Swapping residues in a nanobody against a bacterial M15 family peptidase

The target is a bacterial M15 family peptidase, or possibly one domain of it: MPTRSLSDAVKELADAYSMASLAYMMTYPNAPQPFVTCVYRTTEEQLELYAQGRTKPGKILTQLKSGSKHNTKPSRAIDIAFRLAGGGLTWDKKHFINFAEIIKSMNPAVKWGGDWKKFKDYPHFEI

The starting nanobody, numbered sequentially along its chain, is: QVQLVESGGGLVQAGDSLRLSCAASGRTFSINAMGWFRQAPGKERERVASIILSEGITDYADSVKGRFTISRDNAKRTLYLQMNTLKPEDTAVYYCAAVTRRFRVYWGQGTQVTVSS

Folding the sequences together gives this model.
Amino acid sequence: MPTRSLSDAVKELADAYSMASLAYMMTYPNAPQPFVTCVYRTTEEQLELYAQGRTKPGKILTQLKSGSKHNTKPSRAIDIAFRLAGGGLTWDKKHFINFAEIIKSMNPAVKWGGDWKKFKDYPHFEI
Amino acid sequence: QVQLVESGGGLVQAGDSLRLSCAASGRTFSINAMGWFRQAPGKERERVASIILSEGITDYADSVKGRFTISRDNAKRTLYLQMNTLKPEDTAVYYCAAVTRRFRVYWGQGTQVTVSS
């Protein structure tokens, strides 16, 4: 199974996320809180994700068959969502925009999937 | 160029109250939000309470709602955390934090709160 522990991410990215998460929670105290959904996954798990919406039913979730920054250990990528106060998660774009501004100010080397020109991936942050 | 100094921690018994203070100095005009965080041994640092200074909007972790109150004295540039009905699980180092409009984060050195049963 893909991991959700920051200890599986490269230290520079994990540190940027941790500081950005704290700043986000203070800056937007009434907003849903950042929640890590994926850090590391194996190449085999990547292949399973790639198959969805192609050879298996469901929505297409990734454009990468292999070579994802999630596939190395430590991982060079994290995915997030936002946890609602009553439980559950939200992927509302405005939260990712606000978080991206903060994490980039913590470490300009962090790249955000929402800045990509074609297949935008708002949950995704990499280094 | 912001310094935060916490005080008011100590050893208390379950059910007691404590009031933590955080004196802010330096370039405090740039601060947008402040808050209290805590870290127990072996656990990640967690947000306890926060306040947006311009709007006075407060928020609390579920575990402390109804027991803790965050407040600020603007004239003294001091942030407070009133902690009532303390429980052993409130034992932690408590940190004051401030975030500027440009997302620079400043931390105090922390103050120990220990709640014995």
């Amino acid at each position: 199974m893909p991991t959700r522990s920051l200890s599986d991410a490269v230290k520079e990215l994990a540190d940027a996320y941790s500081m950005a998460s704290l700043a986000y929670m203070m800056t937007y105290p009434n907003a849903p809180q950042p929640f890590v959904t994926c850090v590391y996954r194996t190449t085999e798990e990547q292949l399973e994700l790639y198959a969805q919406g192609r050879t298996k039913p469901g929505k297409i979730l990734t454009q990468l068959k292999s070579g994802s920054k999630h596939n190395t250990k430590p991982s060079r990528a994290i995915d997030i969502a936002f946890r609602l106060a009553g439980g559950g998660l939200t992927w509302d774009k405005k939260h990712f925009i606000n978080f991206a501004e903060i994490i980039k100010s913590m470490n300009p080397a962090v790249k955000w999937g929402g800045d990509w020109k074609k297949f935008k991936d708002y949950p995704h942050f990499e280094i | 160029q912001v310094q935060l100094v916490e005080s008011g921690g100590g050893l208390v018994q379950a059910g007691d109250s404590l009031r933590l203070s955080c004196a802010a100095s330096g370039r405090t005009f740039s601060i947008n939000a402040m808050g209290w965080f805590r870290q127990a041994p072996g656990k990640e640092r967690e947000r306890v309470a926060s306040i947006i200074l311009s709007e006075g909007i407060t928020d609390y972790a579920d575990s402390v709602k109804g027991r803790f109150t965050i407040s600020r004295d603007n004239a003294k540039r001091t942030l407070y955390l009133q902690m009532n009905t303390l429980k052993p699980e409130d034992t932690a180092v408590y940190y004051c934090a401030a975030v500027t409009r440009r997302f620079r984060v400043y931390w105090g050195q922390g103050t120990q709160v220990t709640v014995s049963s």

Structures and binding effects alike are computed by a model rather than measured.

Problem 1. The starting design has no reliable pose, so its contacts are unknown. Evaluate N32R and A33S in the binder's CDR1 loop, with F103Y in CDR3: better binder, worse binder, or equivalent?

Solution. A better binder, by prediction, and it becomes the reference, the design to build on and compare against. R32 rests on target T27, S33 hydrogen-bonds to the backbone of target M26, and Y103 lies against target E101 and I102. Serine's hydroxyl may help anchor the loop, but no swap is tested alone.

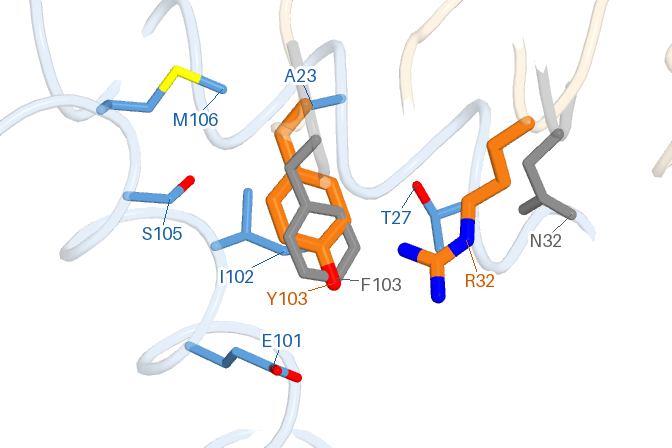
Binder F103Y and N32R near target T27, E101 and I102, with old side chains gray, new ones orange and target residues blue. Dashes in these pictures mark polar contacts in a single prediction; the text follows the consensus of the predictions, so the two can differ.

Problem 2. Binder I57, in CDR2, grazes target N30, while binder Y103 meets target E101 and I102. In which direction do I57S and Y103F push binding?

Solution. Upward, the model predicts, making this the reference. S57 has no lasting contact, F103 keeps tyrosine's partners, and binder S50 now meets target P29. A small polar residue may suit the interface's edge at 57, though the contacts leave the cause open.

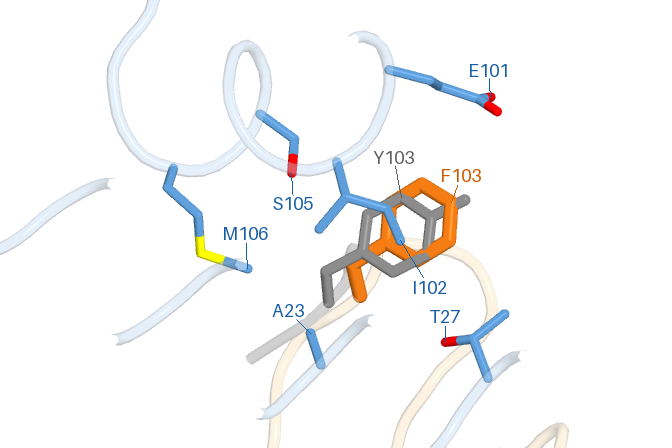
Binder Y103F beside target E101 and I102.

Problem 3. Binder E55, in CDR2, makes no steady contact, and V99, in CDR3, leans on target M26. Could E55D and V99L give the binder a tighter hold?

Solution. No, the predicted hold is far looser, with no dependable pose. The longer leucine may crowd target M26, although E55D could contribute.

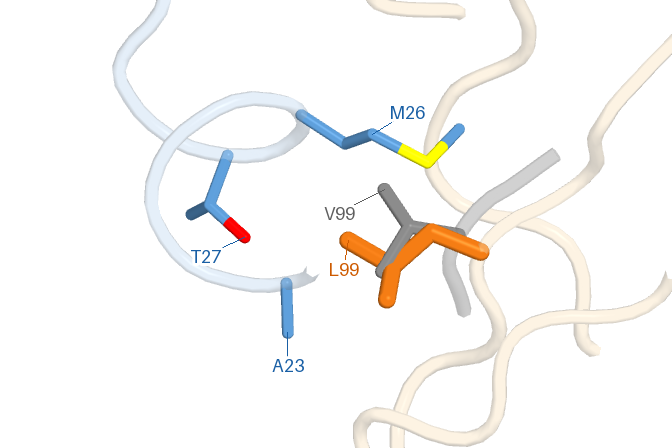
Binder V99L near target A23, M26 and T27.

Problem 4. In CDR3, binder V99 touches target M26, and binder V105 covers target L22, A23 and M26. How, do V99S and V105M change binding?

Solution. They severely erode predicted binding, and no clear pose emerges. Serine offers less nonpolar surface and methionine needs more room, so either might spoil the fit against this hydrophobic helix.

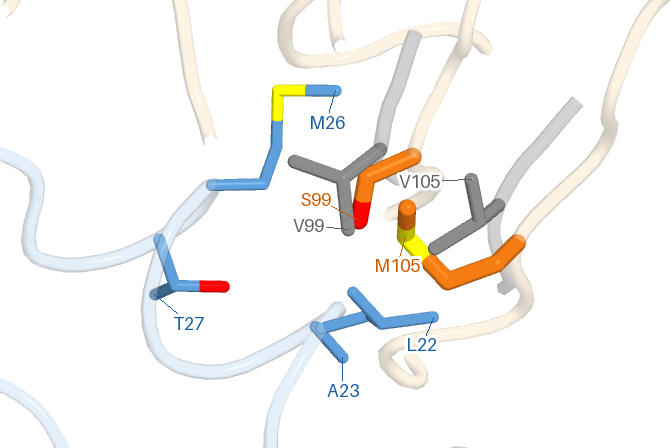
Binder V99S and V105M near target L22, A23 and M26.

Problem 5. Binder I52, in CDR2, brushes target T27 and P29. Binder F103 meets target E101 and I102, and binder V105 meets target L22, A23 and M26. After I52L, F103Y and V105F, does the binder attach better?

Solution. No, it is expected to attach less well. L52 skims target M26 and T27, Y103 adds target S105, F105 adds target M19, and S33 settles against target M26. However, binder R32, S50 and D59 lose target T27, P29 and N30, respectively. The added bulk may shift the binder, trading old contacts for new ones.

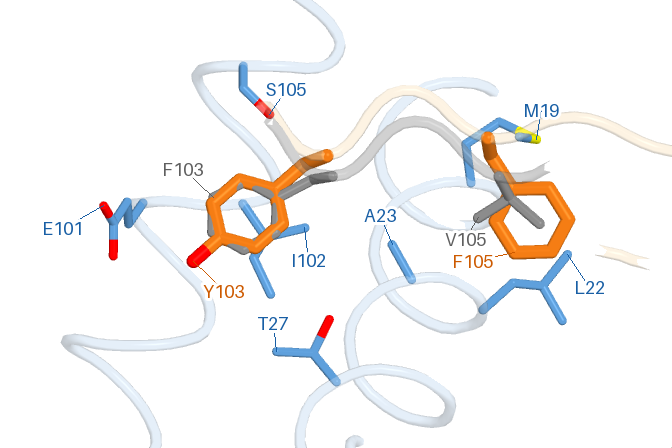
Binder F103Y and V105F near target M19, L22, E101, I102 and S105.

Problem 6. Binder S33 hydrogen-bonds to the backbone of target M26, a residue that binder V99 also touches. Evaluate S33A with V99L: better, worse, or equivalent?

Solution. A far worse binder in the model, without a trustworthy pose. Alanine cannot make serine's hydrogen bond, and V99L also appears in step 3, so both swaps are suspects.

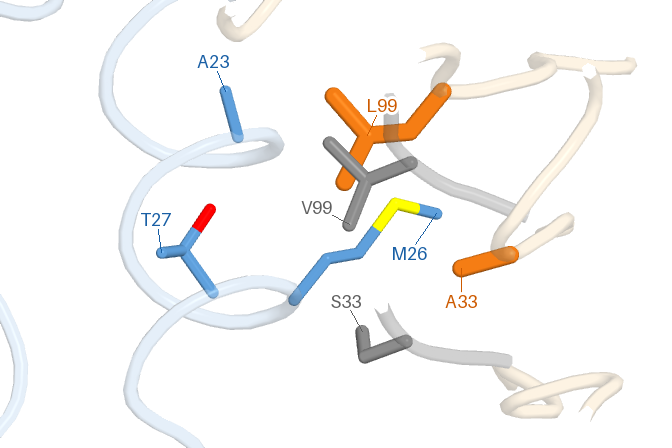
Binder S33A and V99L around target A23, M26 and T27.

Problem 7. In CDR3, binder A98 and R102 lightly touch target M26 and S105, respectively, and binder F103 rests on target E101 and I102. Which way do A98P, R102H and F103L push binding?

Solution. Steeply downward, by prediction, leaving no reliable pose. Proline may distort the loop's backbone, or leucine may be a poor substitute for the flat ring.

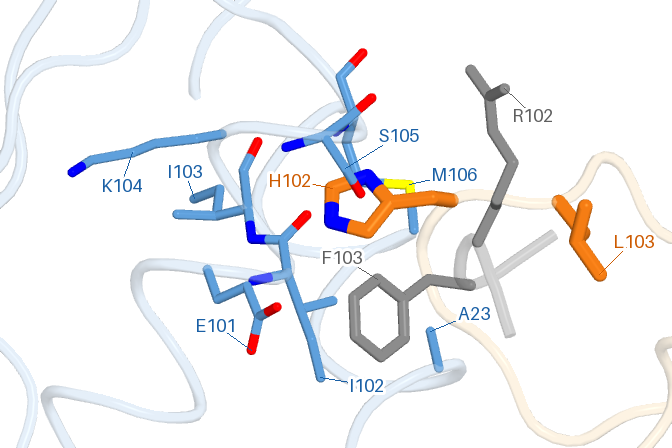
Binder F103L and R102H, laid onto the reference's pose, near target E101, I102 and S105.

Problem 8. Binder S33 bonds to target M26's backbone, binder D59 in CDR2 touches target N30, and binder F103 meets target E101 and I102. Could S33D, D59G and F103R tighten the hold?

Solution. No, the computed hold is much looser and the pose uncertain. Arginine might seem a natural partner for target E101, but new charges near nonpolar residues can be costly to bury, and glycine may slacken CDR2.

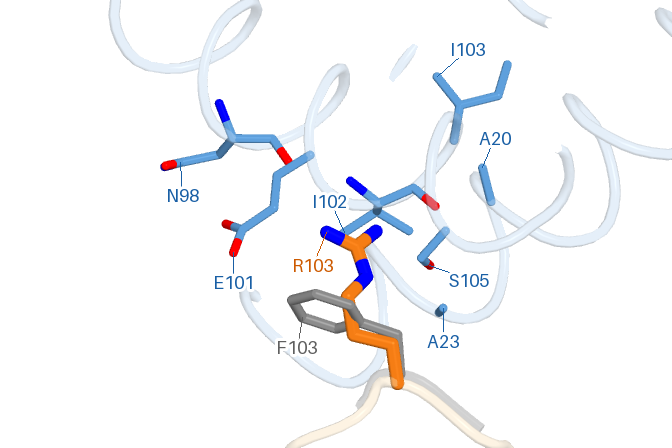
Binder F103R, laid onto the reference's pose, near target A23, E101 and I102.

Problem 9. Binder S33 and V105 engage the target helix carrying M26, while binder F103 lies on target E101 and I102. How do S33K, F103M and V105N change binding?

Solution. They greatly weaken modelled binding, and no convincing pose remains. Lysine may be too long for serine's spot and asparagine too polar for valine's, though neither effect can be separated from losing the ring.

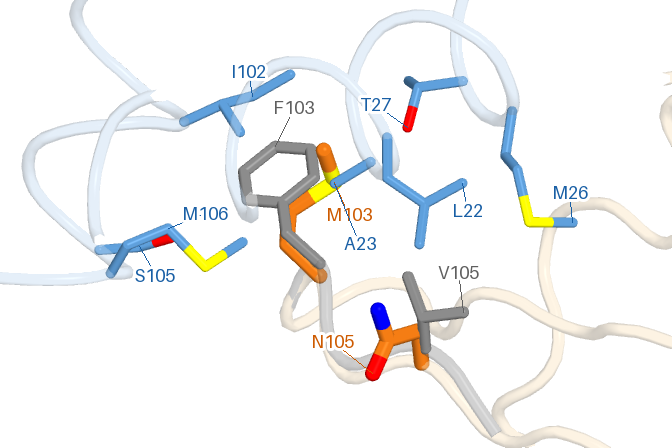
Binder V105N and F103M, laid onto the reference's pose, near target L22, M26 and I102.

Problem 10. Binder D59 sits against N30 in a target loop. Can you say whether the binder attaches better after D59Y?

Solution. Yes, it is predicted to attach far better, and this becomes the reference. Y59 lies on target P29, which binder S50 no longer touches. Binder R47 gains hydrogen bonds to the backbone of target M25 and P29, and the backbone of binder T58 bonds to target N30. Aromatic rings stack well on proline, which plausibly seats the loop where these bonds can form.

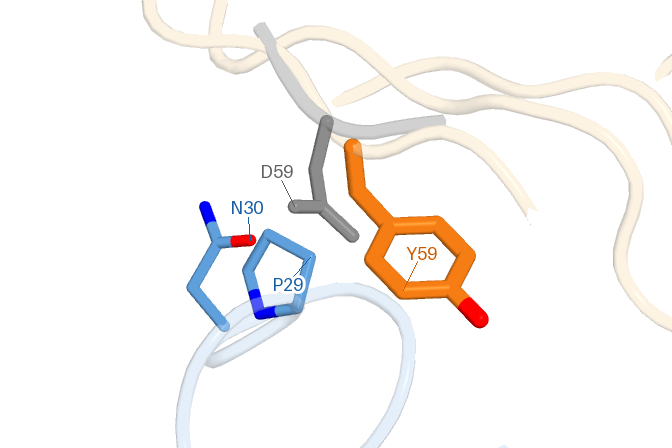
Binder D59Y beside target P29 and N30.

Problem 11. Binder Y59 covers target P29, binder A98 grazes target M26, and binder F103 meets target E101 and I102. Evaluate Y59W, A98Y and F103S: better, worse, or equivalent?

Solution. A much worse binder, the model suggests, with no settled pose. The larger rings may not fit, and serine probably gives up phenylalanine's packing.

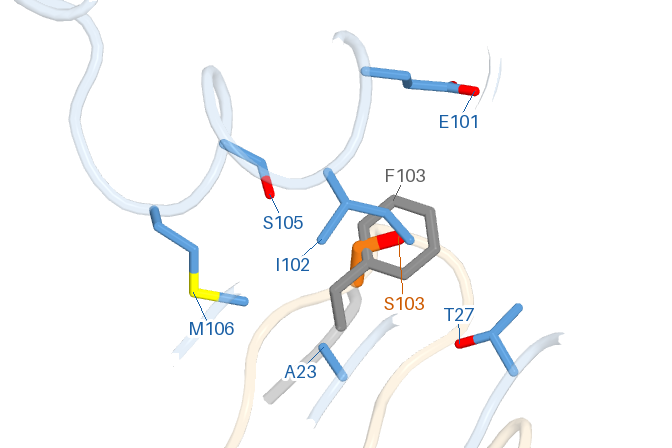
Binder F103S near target E101 and I102.

Problem 12. Binder F103 rests against target E101 and I102. In which direction does F103Y alone push binding?

Solution. Nowhere much: predicted binding stays put, and the reference keeps F103. Y103 retains the packing and adds a hydrogen bond to target E101, which may merely replace bonds to water. This hints that I57S mattered more in step 2.

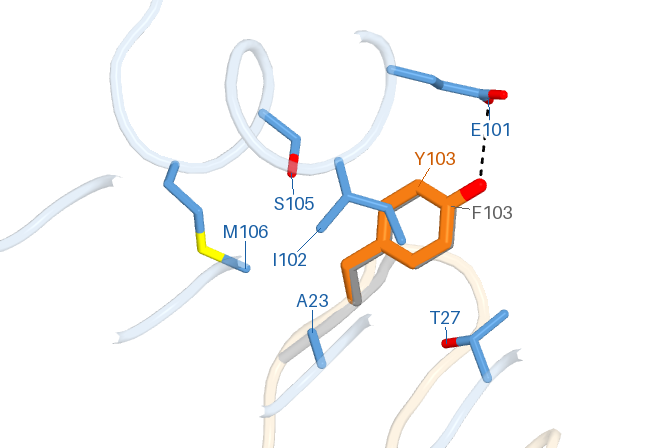
Binder F103Y beside target E101, I102 and S105.

Problem 13. Binder I52 and Y59 both touch target P29, and binder F103 meets target E101 and I102. Could I52L, Y59D and F103Y give a tighter hold?

Solution. No, a far looser one is predicted. L52 moves to target T27, D59 and Y103 keep their predecessors' partners, and S33 presses on target M26. The hydrogen bonds from binder R47 and T58 vanish. Given steps 10 and 12, losing Y59 is the likeliest cause, though I52L may share it.

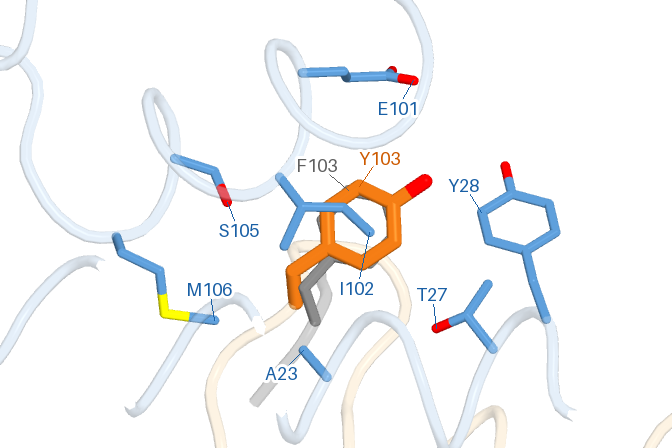
Binder F103Y near target T27, Y28, E101 and I102.

Problem 14. Binder A97, at the base of CDR3, nestles against target M26. How does A97F change binding?

Solution. It sharply erodes computed binding. F97 reaches target L22 as well as M26, and binder S50 gains target M26. Yet binder V105 loses both these residues, and binder T58 loses its bond to target N30. The ring seems to act as a wedge in an already filled space.

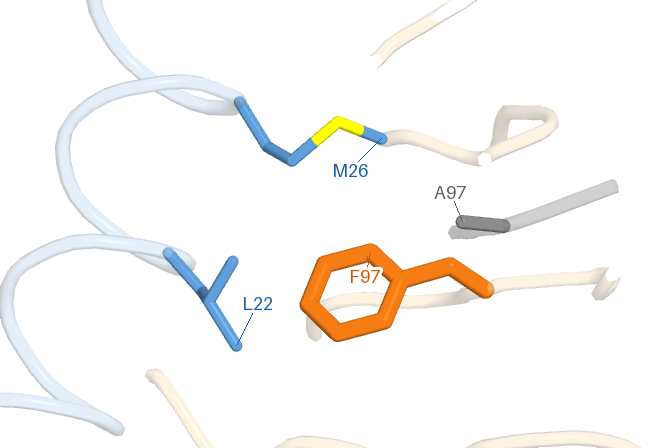
Binder A97F beside target L22 and M26.

Problem 15. Binder Y59 lies on target P29. Would you say the binder attaches better after Y59I?

Solution. No, it is predicted to attach less well. I59 touches target P29 and N30, but binder R47 loses its bond to target M25, as does binder T58 to target N30. Being hydrophobic appears insufficient here, and tyrosine's shape probably matters.

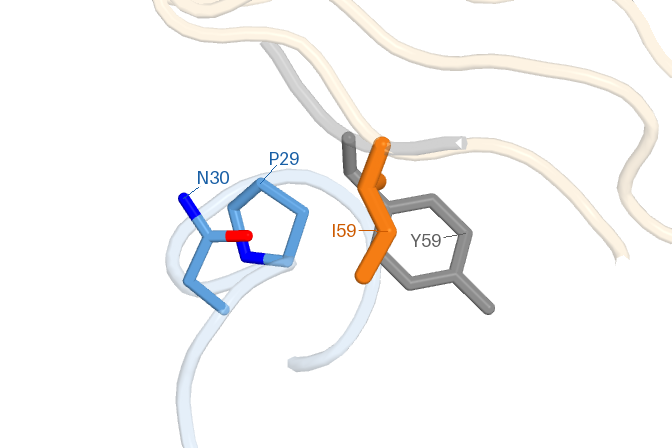
Binder Y59I beside target P29 and N30.

The best design overall comes from step 10. It carries N32R, A33S, I57S and D59Y, has a confidently modelled interface, and is predicted to bind far better than the start: QVQLVESGGGLVQAGDSLRLSCAASGRTFSIRSMGWFRQAPGKERERVASIILSEGSTYYADSVKGRFTISRDNAKRTLYLQMNTLKPEDTAVYYCAAVTRRFRVYWGQGTQVTVSS

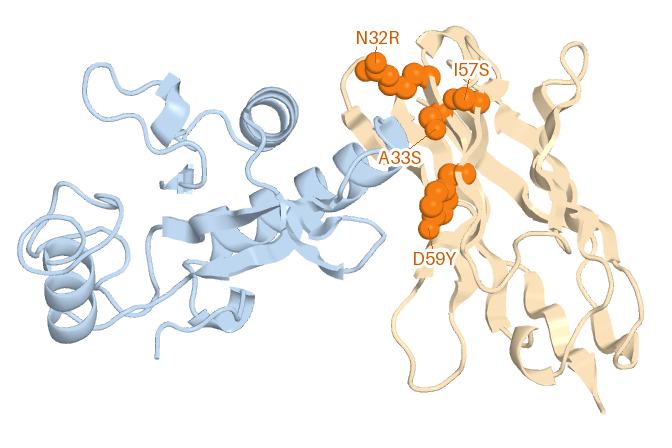
The whole final complex, with the target pale blue, the binder pale orange and side chains that differ from the start as orange spheres.

The predictions favor a close nonpolar fit around target L22, A23 and M26, supplied by the binder's compact A97, V99 and V105 and its framework residues F37 and W107. Nearby, they favor keeping binder R32 on target T27 and the small, hydrogen-bonding S33 at target M26's backbone, though neither is tested alone.

The clearest predicted gain is tyrosine at binder 59, which joins binder I52 on target P29 and comes with hydrogen bonds from binder R47 and T58. At binder 103, facing target E101 and I102, phenylalanine and tyrosine serve about equally. The predictions disfavor a bulky ring at binder 97 and aspartate or isoleucine at 59. Less certainly, because those swaps come in groups, they also disfavor charge at binder 33, replacing the valines at 99 and 105, and removing the ring at 103.